Designing a Helical Minibinder for YciE

How can a small protein grip a surface that is part oily and part charged? The site on this target, the ferritin-like metal-binding protein YciE from Rugamonas, is a largely hydrophobic stretch of helices bordered by arginines, histidines and a polar loop. A binder has to cover the nonpolar side chains while accommodating the polar ones.

Target sequence: MNASTITALLAELHHADHIIKAMLNAMTLQQKAKVHEQLESAGVSPGDMTRANERHAAIEAASACSKPSMINVAAIRQHASDIGAHAARLEILLLTIFDRLEEIDPKDRGTRAAVDAVECFTSCALRNGVLMREAAIQVEALVLKGHVA

Starting binder, a 93-residue helical miniprotein: SEEAFEKIKELHEKLIKKLDKIEEKFAKKAEKDDEGSGSSVKKILEILAILKIFVNLQFDVAEDLHNAGLSSDKIDSIAVEMEEMLEALKKVD

This is the structural model for those sequences.
């Protein structure tokens, strides 16, 4: 279920809640008791007359799921930015490792094999760093899309 | 995507274990070359220490991306590169 559909449902639930509250405020106790009897005979289990607690809980749960608060959005965006910054720092470390590897003059087979393995490892790690940086950008974009929608 | 992240957990453990093993091998080599100038061996040990830090940070980033709802194709790509990293380390010996 996408964020646009959830937002629309939440808006309609808020409207229904407002209408129900307005009707309750206009009703006498006798009118409320009569509606309660009708709901019970129809098999609706009101708890209170309009299931306000259940309705409010559903609104809160849907609001938390579909649209983080302004503070939550800022924290999530900062977290995604931090992930991107960490990935960029990892890329710089890996490029530094390549420079350090070029300084090594391996004197024996075992050392040469280790240098070759580390070079290959670092090349794969650099590609992974790029993937993680790109992924962090994608995460930030998804958070913005969910917030706007 | 949960399956892909479980693979990343496996690969993380294997990478650290292999790096520890290679580090131990070169630490012993450095002890034998203590007076003979193990400059190349000491540089390799320094790089291995940095790579272990990288592997641990890589896992933290991958976990954060997974928890943030990253698509399974991106997580799969990270796992593929981690497999290649592990294969590279198997060439030592």
């Amino acid at each position: 279920m996408n964020a646009s559909t959830i937002t629309a449902l939440l808006a309609e639930l808020h409207h229904a809640d407002h209408i129900i509250k307005a009707m309750l405020n206009a009703m006498t106790l006798q009118q409320k008791a009569k509606v309660h009897e009708q709901l019970e005979s129809a098999g609706v289990s009101p708890g209170d007359m309009t299931r306000a607690n259940e309705r409010h809980a559903a609104i809160e749960a849907a609001s938390a799921c579909s649209k983080p608060s302004m503070i939550n959005v800022a924290a999530i965006r900062q977290h995604a930015s931090d992930i991107g910054a960490h990935a960029a720092r990892l890329e710089i470390l890996l490029l530094t490792i390549f420079d350090r590897l070029e300084e090594i003059d391996p004197k024996d087979r075992g050392t040469r094999a280790a240098v070759d393995a580390v070079e290959c490892f670092t090349s794969c790690a650099l590609r992974n760093g790029v993937l993680m940086r790109e992924a962090a950008i994608q995460v930030e974009a998804l958070v913005l899309k969910g917030h706007v929608a | 995507s949960e399956e892909a992240f479980e693979k990343i957990k496996e690969l993380h453990e294997k990478l650290i274990k292999k790096l520890d093993k290679i580090e131990e091998k070169f630490a012993k080599k450095a002890e034998k070359d203590d007076e003979g100038s193990g400059s190349s061996v000491k540089k390799i040990l320094e790089i291995l220490a940095i790579l272990k830090i990288f592997v641990n940070l890589q896992f933290d980033v991958a976990e954060d991306l997974h928890n943030a709802g990253l698509s399974s194709d991106k997580i799969d790509s990270i796992a593929v590169e981690m497999e290649e990293m592990l294969e590279a380390l198997k060439k030592v010996d």

Every structure here is a prediction, and every effect on binding is computed from those models rather than measured. Each variant is built on the current lead, initially the starting binder, and compared with it.

1. Problem: What does tyrosine in place of Ser40, on the binder's second helix, do? Solution: Predicted affinity is lower. Serine hydrogen-bonds to the backbone of target Asp105, whereas tyrosine rests against target Ile104 without that bond. The ring seems a poor exchange for a polar anchor.

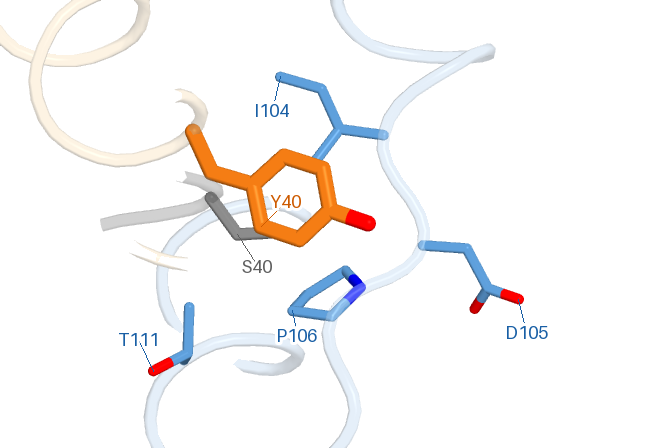
Tyrosine in place of Ser40 near target Ile104 and Asp105, with the old side chain gray, the new one orange and target residues blue. Dashes in these pictures mark polar contacts in a single prediction; the discussion ignores those that don't recur across predictions.

2. Problem: How does the binder fare with valine in place of Ile47 and isoleucine in place of Ala88, on its third helix? Solution: It is expected to be a weaker binder. The shorter valine keeps target Arg100 but loses Leu101, while Ile88 adds target Ala117 to alanine's partners, Cys120 and Phe121. Either edit could be responsible.

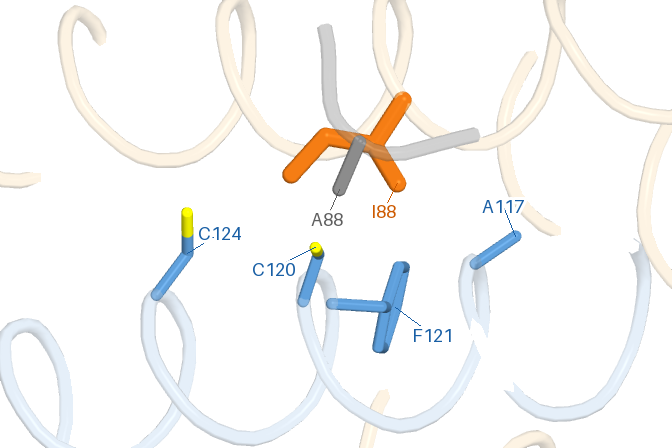
Isoleucine in place of Ala88, beside target Ala117, Cys120 and Phe121.

3. Problem: What follows from glutamine in place of Glu81 and methionine in place of Ala88? Solution: Predicted affinity decreases. Glutamine reduces a salt bridge with target Arg127 to a neutral hydrogen bond, and methionine finds no partners beyond alanine's. Binder Ser40 also loses its hydrogen bond, so the cause is unclear.

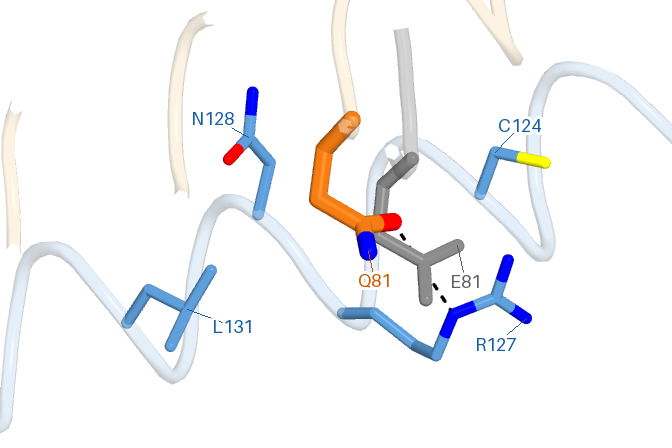
Glutamine in place of Glu81, near target Arg127 and Asn128.

4. Problem: Does glycine in place of Leu15, on the first helix, matter? Solution: Predicted affinity falls. Leucine only grazes target Phe121, and glycine makes no lasting contact. Since glycine destabilizes helices, the cost may lie in the binder's own fold.

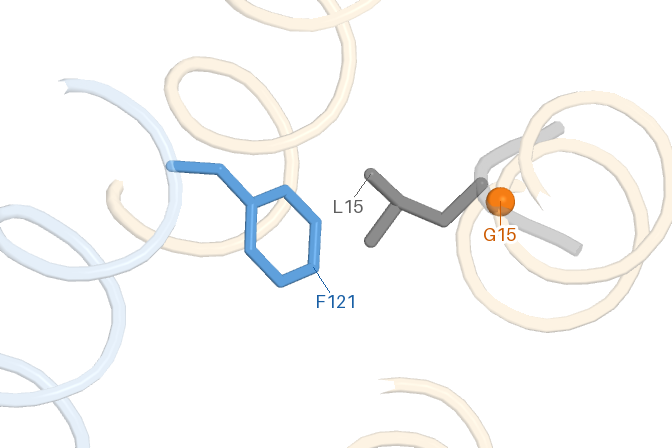
Glycine in place of Leu15, with target Phe121.

5. Problem: What about glutamine in place of Ser40 with glutamate in place of Ile53? Solution: Predicted affinity is higher, and this variant becomes the current lead. Glutamine keeps the bond to the backbone of target Asp105 and also reaches Ile104. Where Ile53 had no steady partner, glutamate forms a salt bridge with target Arg89 and lies against Leu93. Both edits plausibly help.

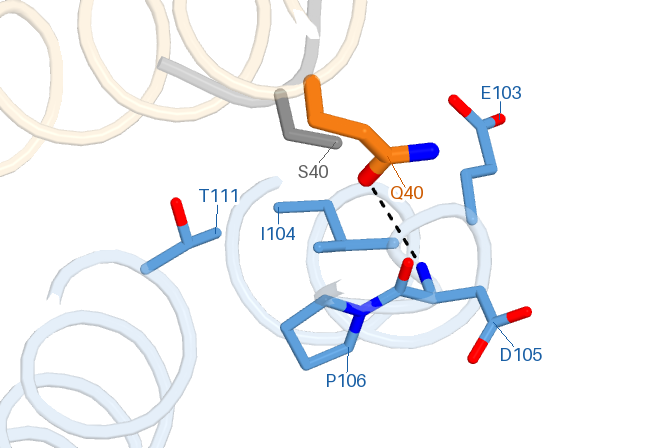
Glutamine in place of Ser40, beside target Ile104 and Asp105.

6. Problem: What happens with valine in place of Leu57 and aspartate in place of Glu84? Solution: Predicted affinity is about the same, and the current lead stays. Valine gives up target Arg89 but retains His86 and Leu90, while aspartate still meets target Cys124. Both positions appear to tolerate shortening.

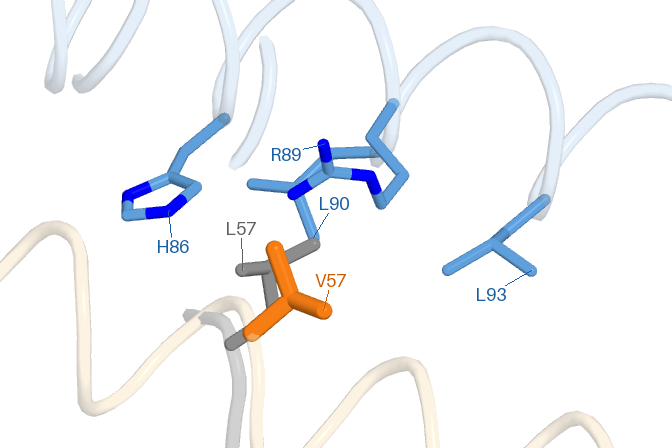
Valine in place of Leu57, near target His86, Arg89 and Leu90.

7. Problem: How does lysine in place of Gln40 compare? Solution: This variant is expected to be a much weaker binder. The backbone bond to target Asp105 survives, but contact with Ile104 goes, and binder Phe26 loses target Thr111. That bond alone is evidently insufficient, and positive charge may be unwelcome near target Lys107.

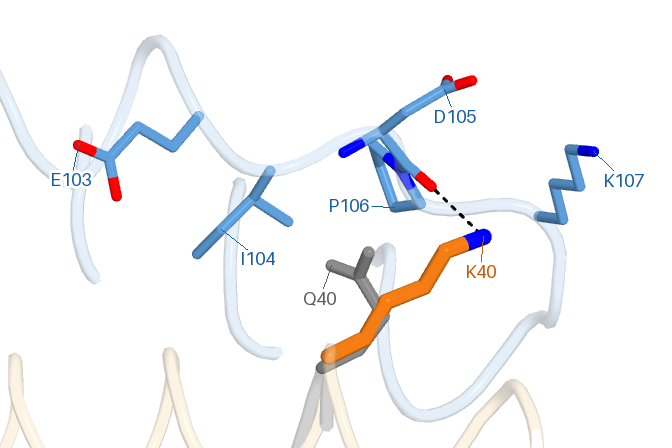
Lysine in place of Gln40, beside target Ile104, Asp105 and Lys107.

8. Problem: What comes of methionine in place of Leu70, in a binder loop, with arginine in place of Ala88? Solution: Predicted affinity decreases. Methionine meets target Ala135 as leucine did, and arginine adds target Cys124. However, binder Ile44, Ile47 and Val55 lose target Ala114, Val118 and Phe121, respectively, which suggests a disturbed hydrophobic fit.

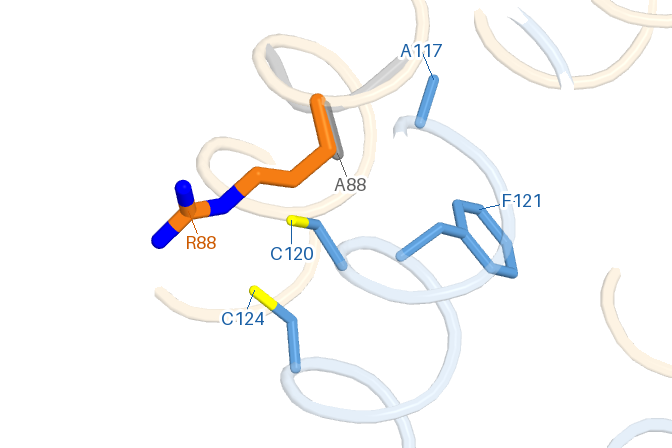
Arginine in place of Ala88, near target Cys120, Phe121 and Cys124.

9. Problem: What is the effect of methionine in place of Leu51, midway along the second helix? Solution: Predicted affinity increases, and methionine is carried into the current lead. Both side chains touch target Ile97, Val118 and Phe121, so the contacts do not explain the gain. Flexible, unbranched methionine may simply fit among them better.

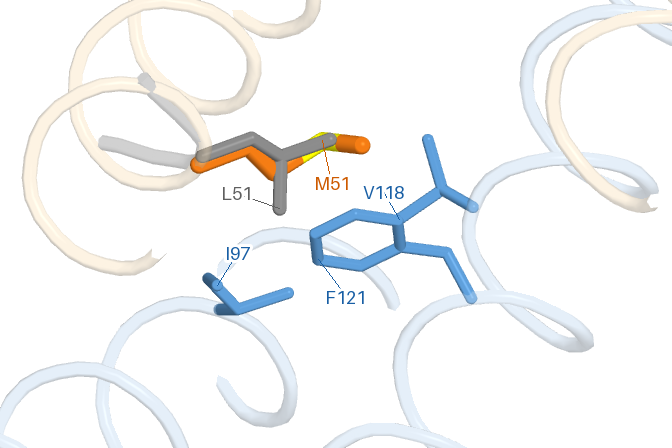
Methionine in place of Leu51, among target Ile97, Val118 and Phe121.

10. Problem: What do arginine in place of Ile44 and aspartate in place of Glu46 do together? Solution: Predicted affinity is far lower. Aspartate preserves the salt bridge to target Arg100. Arginine hydrogen-bonds to target Thr111 but loses Ala114; binder Phe26 loses both, and binder Lys29 loses its salt bridge to target Asp108. A bulky charge at position 44 is the likelier, though unproven, cause.

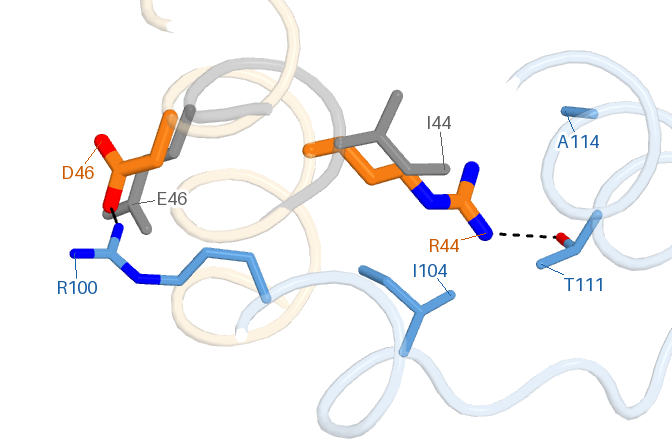
Arginine in place of Ile44 and aspartate in place of Glu46, with target Arg100, Thr111 and Ala114.

11. Problem: How do tyrosine in place of Gln58 and phenylalanine in place of Ala88 fare? Solution: Predicted affinity decreases sharply. Tyrosine gains target Leu90 but forfeits glutamine's hydrogen bond to Asn128. Phenylalanine adds target Cys124, while binder Met51 loses target Ile97. The lost bond, crowding by the rings, or both could account for this.

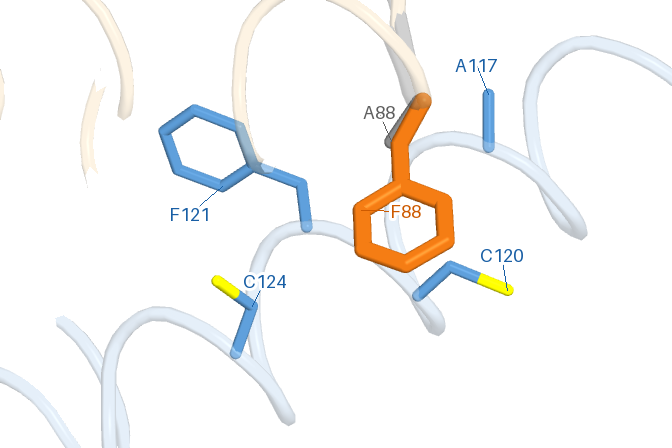
Phenylalanine in place of Ala88, beside target Cys120, Phe121 and Cys124.

12. Problem: What results from aspartate in place of Ile44 and isoleucine in place of Met85? Solution: A far weaker binder is expected. The complex cannot be modelled reliably, so the new contacts are unknown. Ile44 had covered target Thr111 and Ala114, and Met85 target Phe121, Cys124 and Ala125. Burying a charge at the first patch or a branched side chain at the second could be costly.

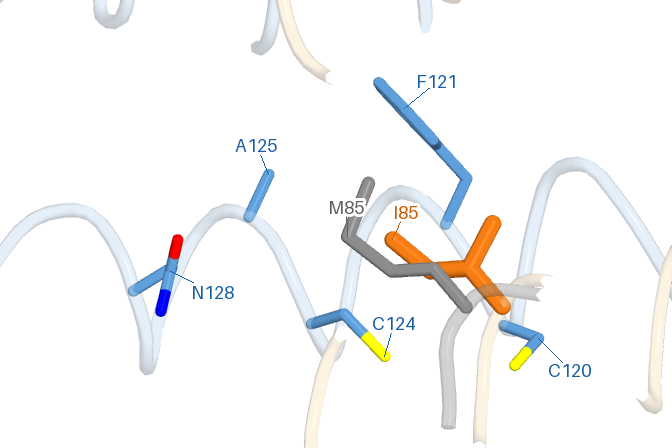
Isoleucine in place of Met85, with target Phe121, Cys124 and Ala125.

13. Problem: What about tyrosine in place of Leu70 with aspartate in place of Ala88? Solution: Predicted affinity is essentially unchanged, and neither edit is kept. Tyrosine adds target Ala135 and a hydrogen bond to Gln138, and aspartate bonds to the backbone of target Phe121. Lost contacts, between binder Phe54 and target Phe121 and between binder Glu84 and target Cys124, may offset these gains.

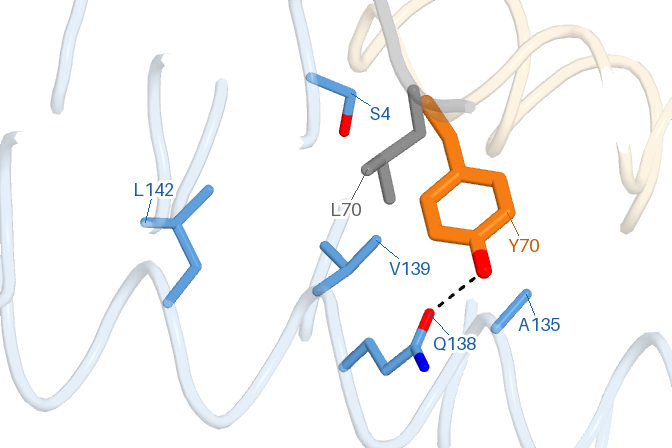
Tyrosine in place of Leu70, near target Ala135, Gln138 and Val139.

14. Problem: What happens with leucine in place of Ile44 and threonine in place of Glu81? Solution: This variant is expected to be a stronger binder and becomes the current lead. Leucine only brushes isoleucine's partners, target Thr111 and Ala114, and threonine keeps target Asn128 while abandoning the Arg127 salt bridge. The gain may be indirect, since binder Phe26, Ile47 and Val61 now reach target Gly110, Ile104 and Leu90, respectively, although other contacts disappear.

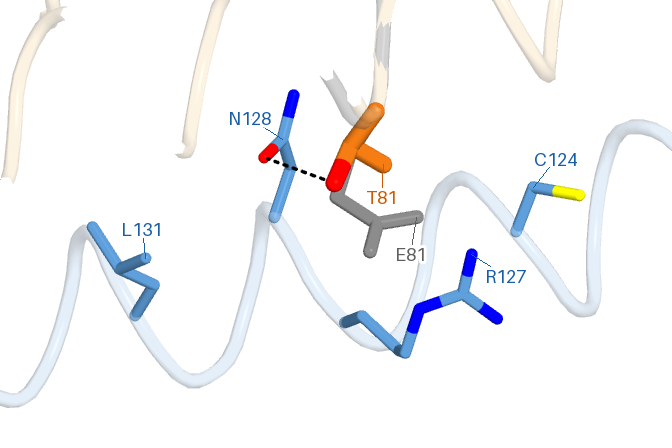
Threonine in place of Glu81, near target Arg127 and Asn128.

15. Problem: How does the binder respond to histidine in place of Asp64 and glutamine in place of Met85? Solution: Predicted affinity is lower. Histidine hydrogen-bonds to target His79 and adds Asp82, but neighboring binder Leu65 loses target Met132 and Ala136. Polar glutamine keeps only Phe121 of methionine's target partners.

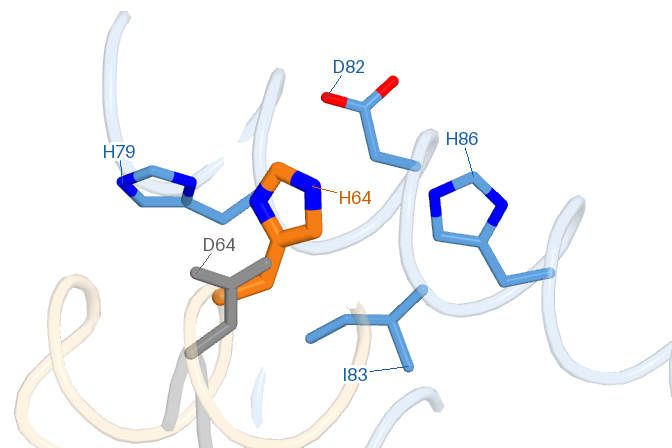
Histidine in place of Asp64, beside target His79, Asp82 and Ile83.

16. Problem: What does histidine in place of Asp64 do alone? Solution: Predicted affinity again decreases, so this edit is unfavorable even with Met85 intact. The bond to target His79 returns, as do the losses at binder Leu65, and binder Val61 parts from target Leu90. The larger ring probably displaces this end of the helix.

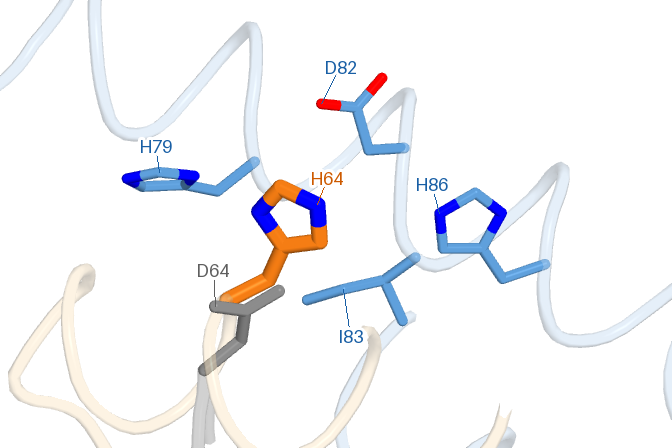
Histidine in place of Asp64 as a single edit, near target His79 and Ile83.

17. Problem: What follows from arginine in place of Gln40 and glutamate in place of Leu57? Solution: Predicted affinity is much lower. Arginine moves to target Asp108 and loses the backbone bond to Asp105, echoing lysine's poor showing here. Glutamate gains a hydrogen bond to target His86 and a salt bridge to Arg89, but sets a charge against nonpolar Leu90. Either edit may contribute.

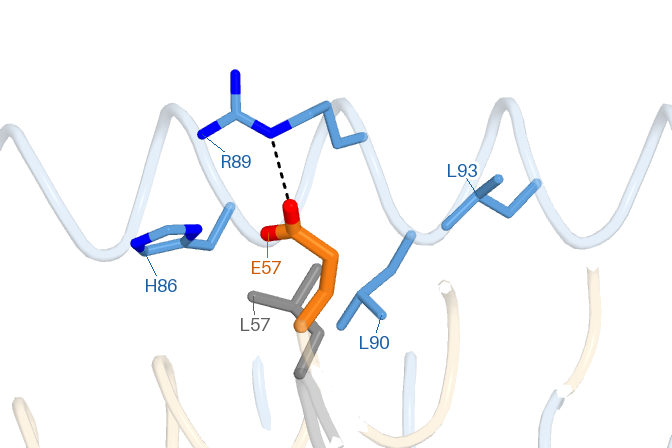
Glutamate in place of Leu57, near target His86, Arg89 and Leu90.

The best design overall is variant 14, carrying Gln40, Leu44, Met51, Glu53 and Thr81. Its interface is modelled with confidence, and its predicted affinity is far higher than the starting binder's.

Final sequence: SEEAFEKIKELHEKLIKKLDKIEEKFAKKAEKDDEGSGSQVKKLLEILAIMKEFVNLQFDVAEDLHNAGLSSDKIDSIAVTMEEMLEALKKVD

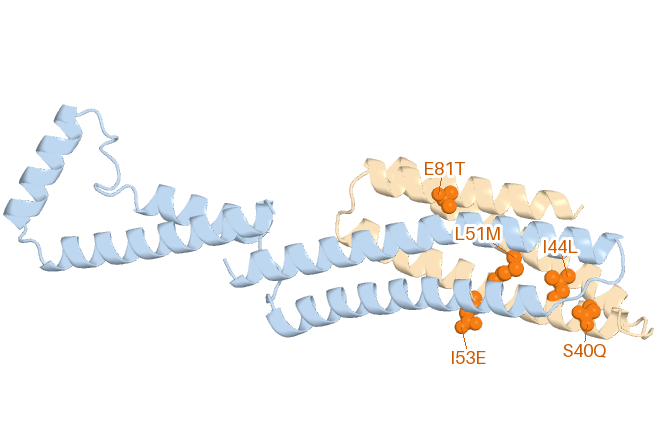
The final complex, with the target pale blue, the binder pale orange and side chains that differ from the start as orange spheres.

What does this target want? The predictions favor a hydrophobic stripe along the binder's second helix, where Ile47, Ile50, Met51, Phe54, Leu57, Val61 and Leu65 cover target residues including Ile83, Leu90, Ile97, Phe121 and Met132. Binder Phe26 and Met85 flank it, and methionine at 51 is the one improvement traced to a single edit. Around the stripe, the models favor polar partners: binder Gln40 for the backbone of target Asp105, Gln58 for Asn128, and Lys29, Glu46 and Glu84 for the opposite charges of Asp108, Arg100 and Arg127. Glutamate suits binder position 53, although its salt bridge does not persist in the final model, and a small neutral threonine serves at 81.

The predictions disfavor tyrosine or positive charge at binder position 40, histidine at 64 and glycine at 15. On the weaker evidence of paired edits, they also favor keeping 44 aliphatic and uncharged, 85 a methionine and 88 small. Throughout, a new hydrogen bond or salt bridge offers no assurance of higher predicted affinity when the hydrophobic fit around it suffers.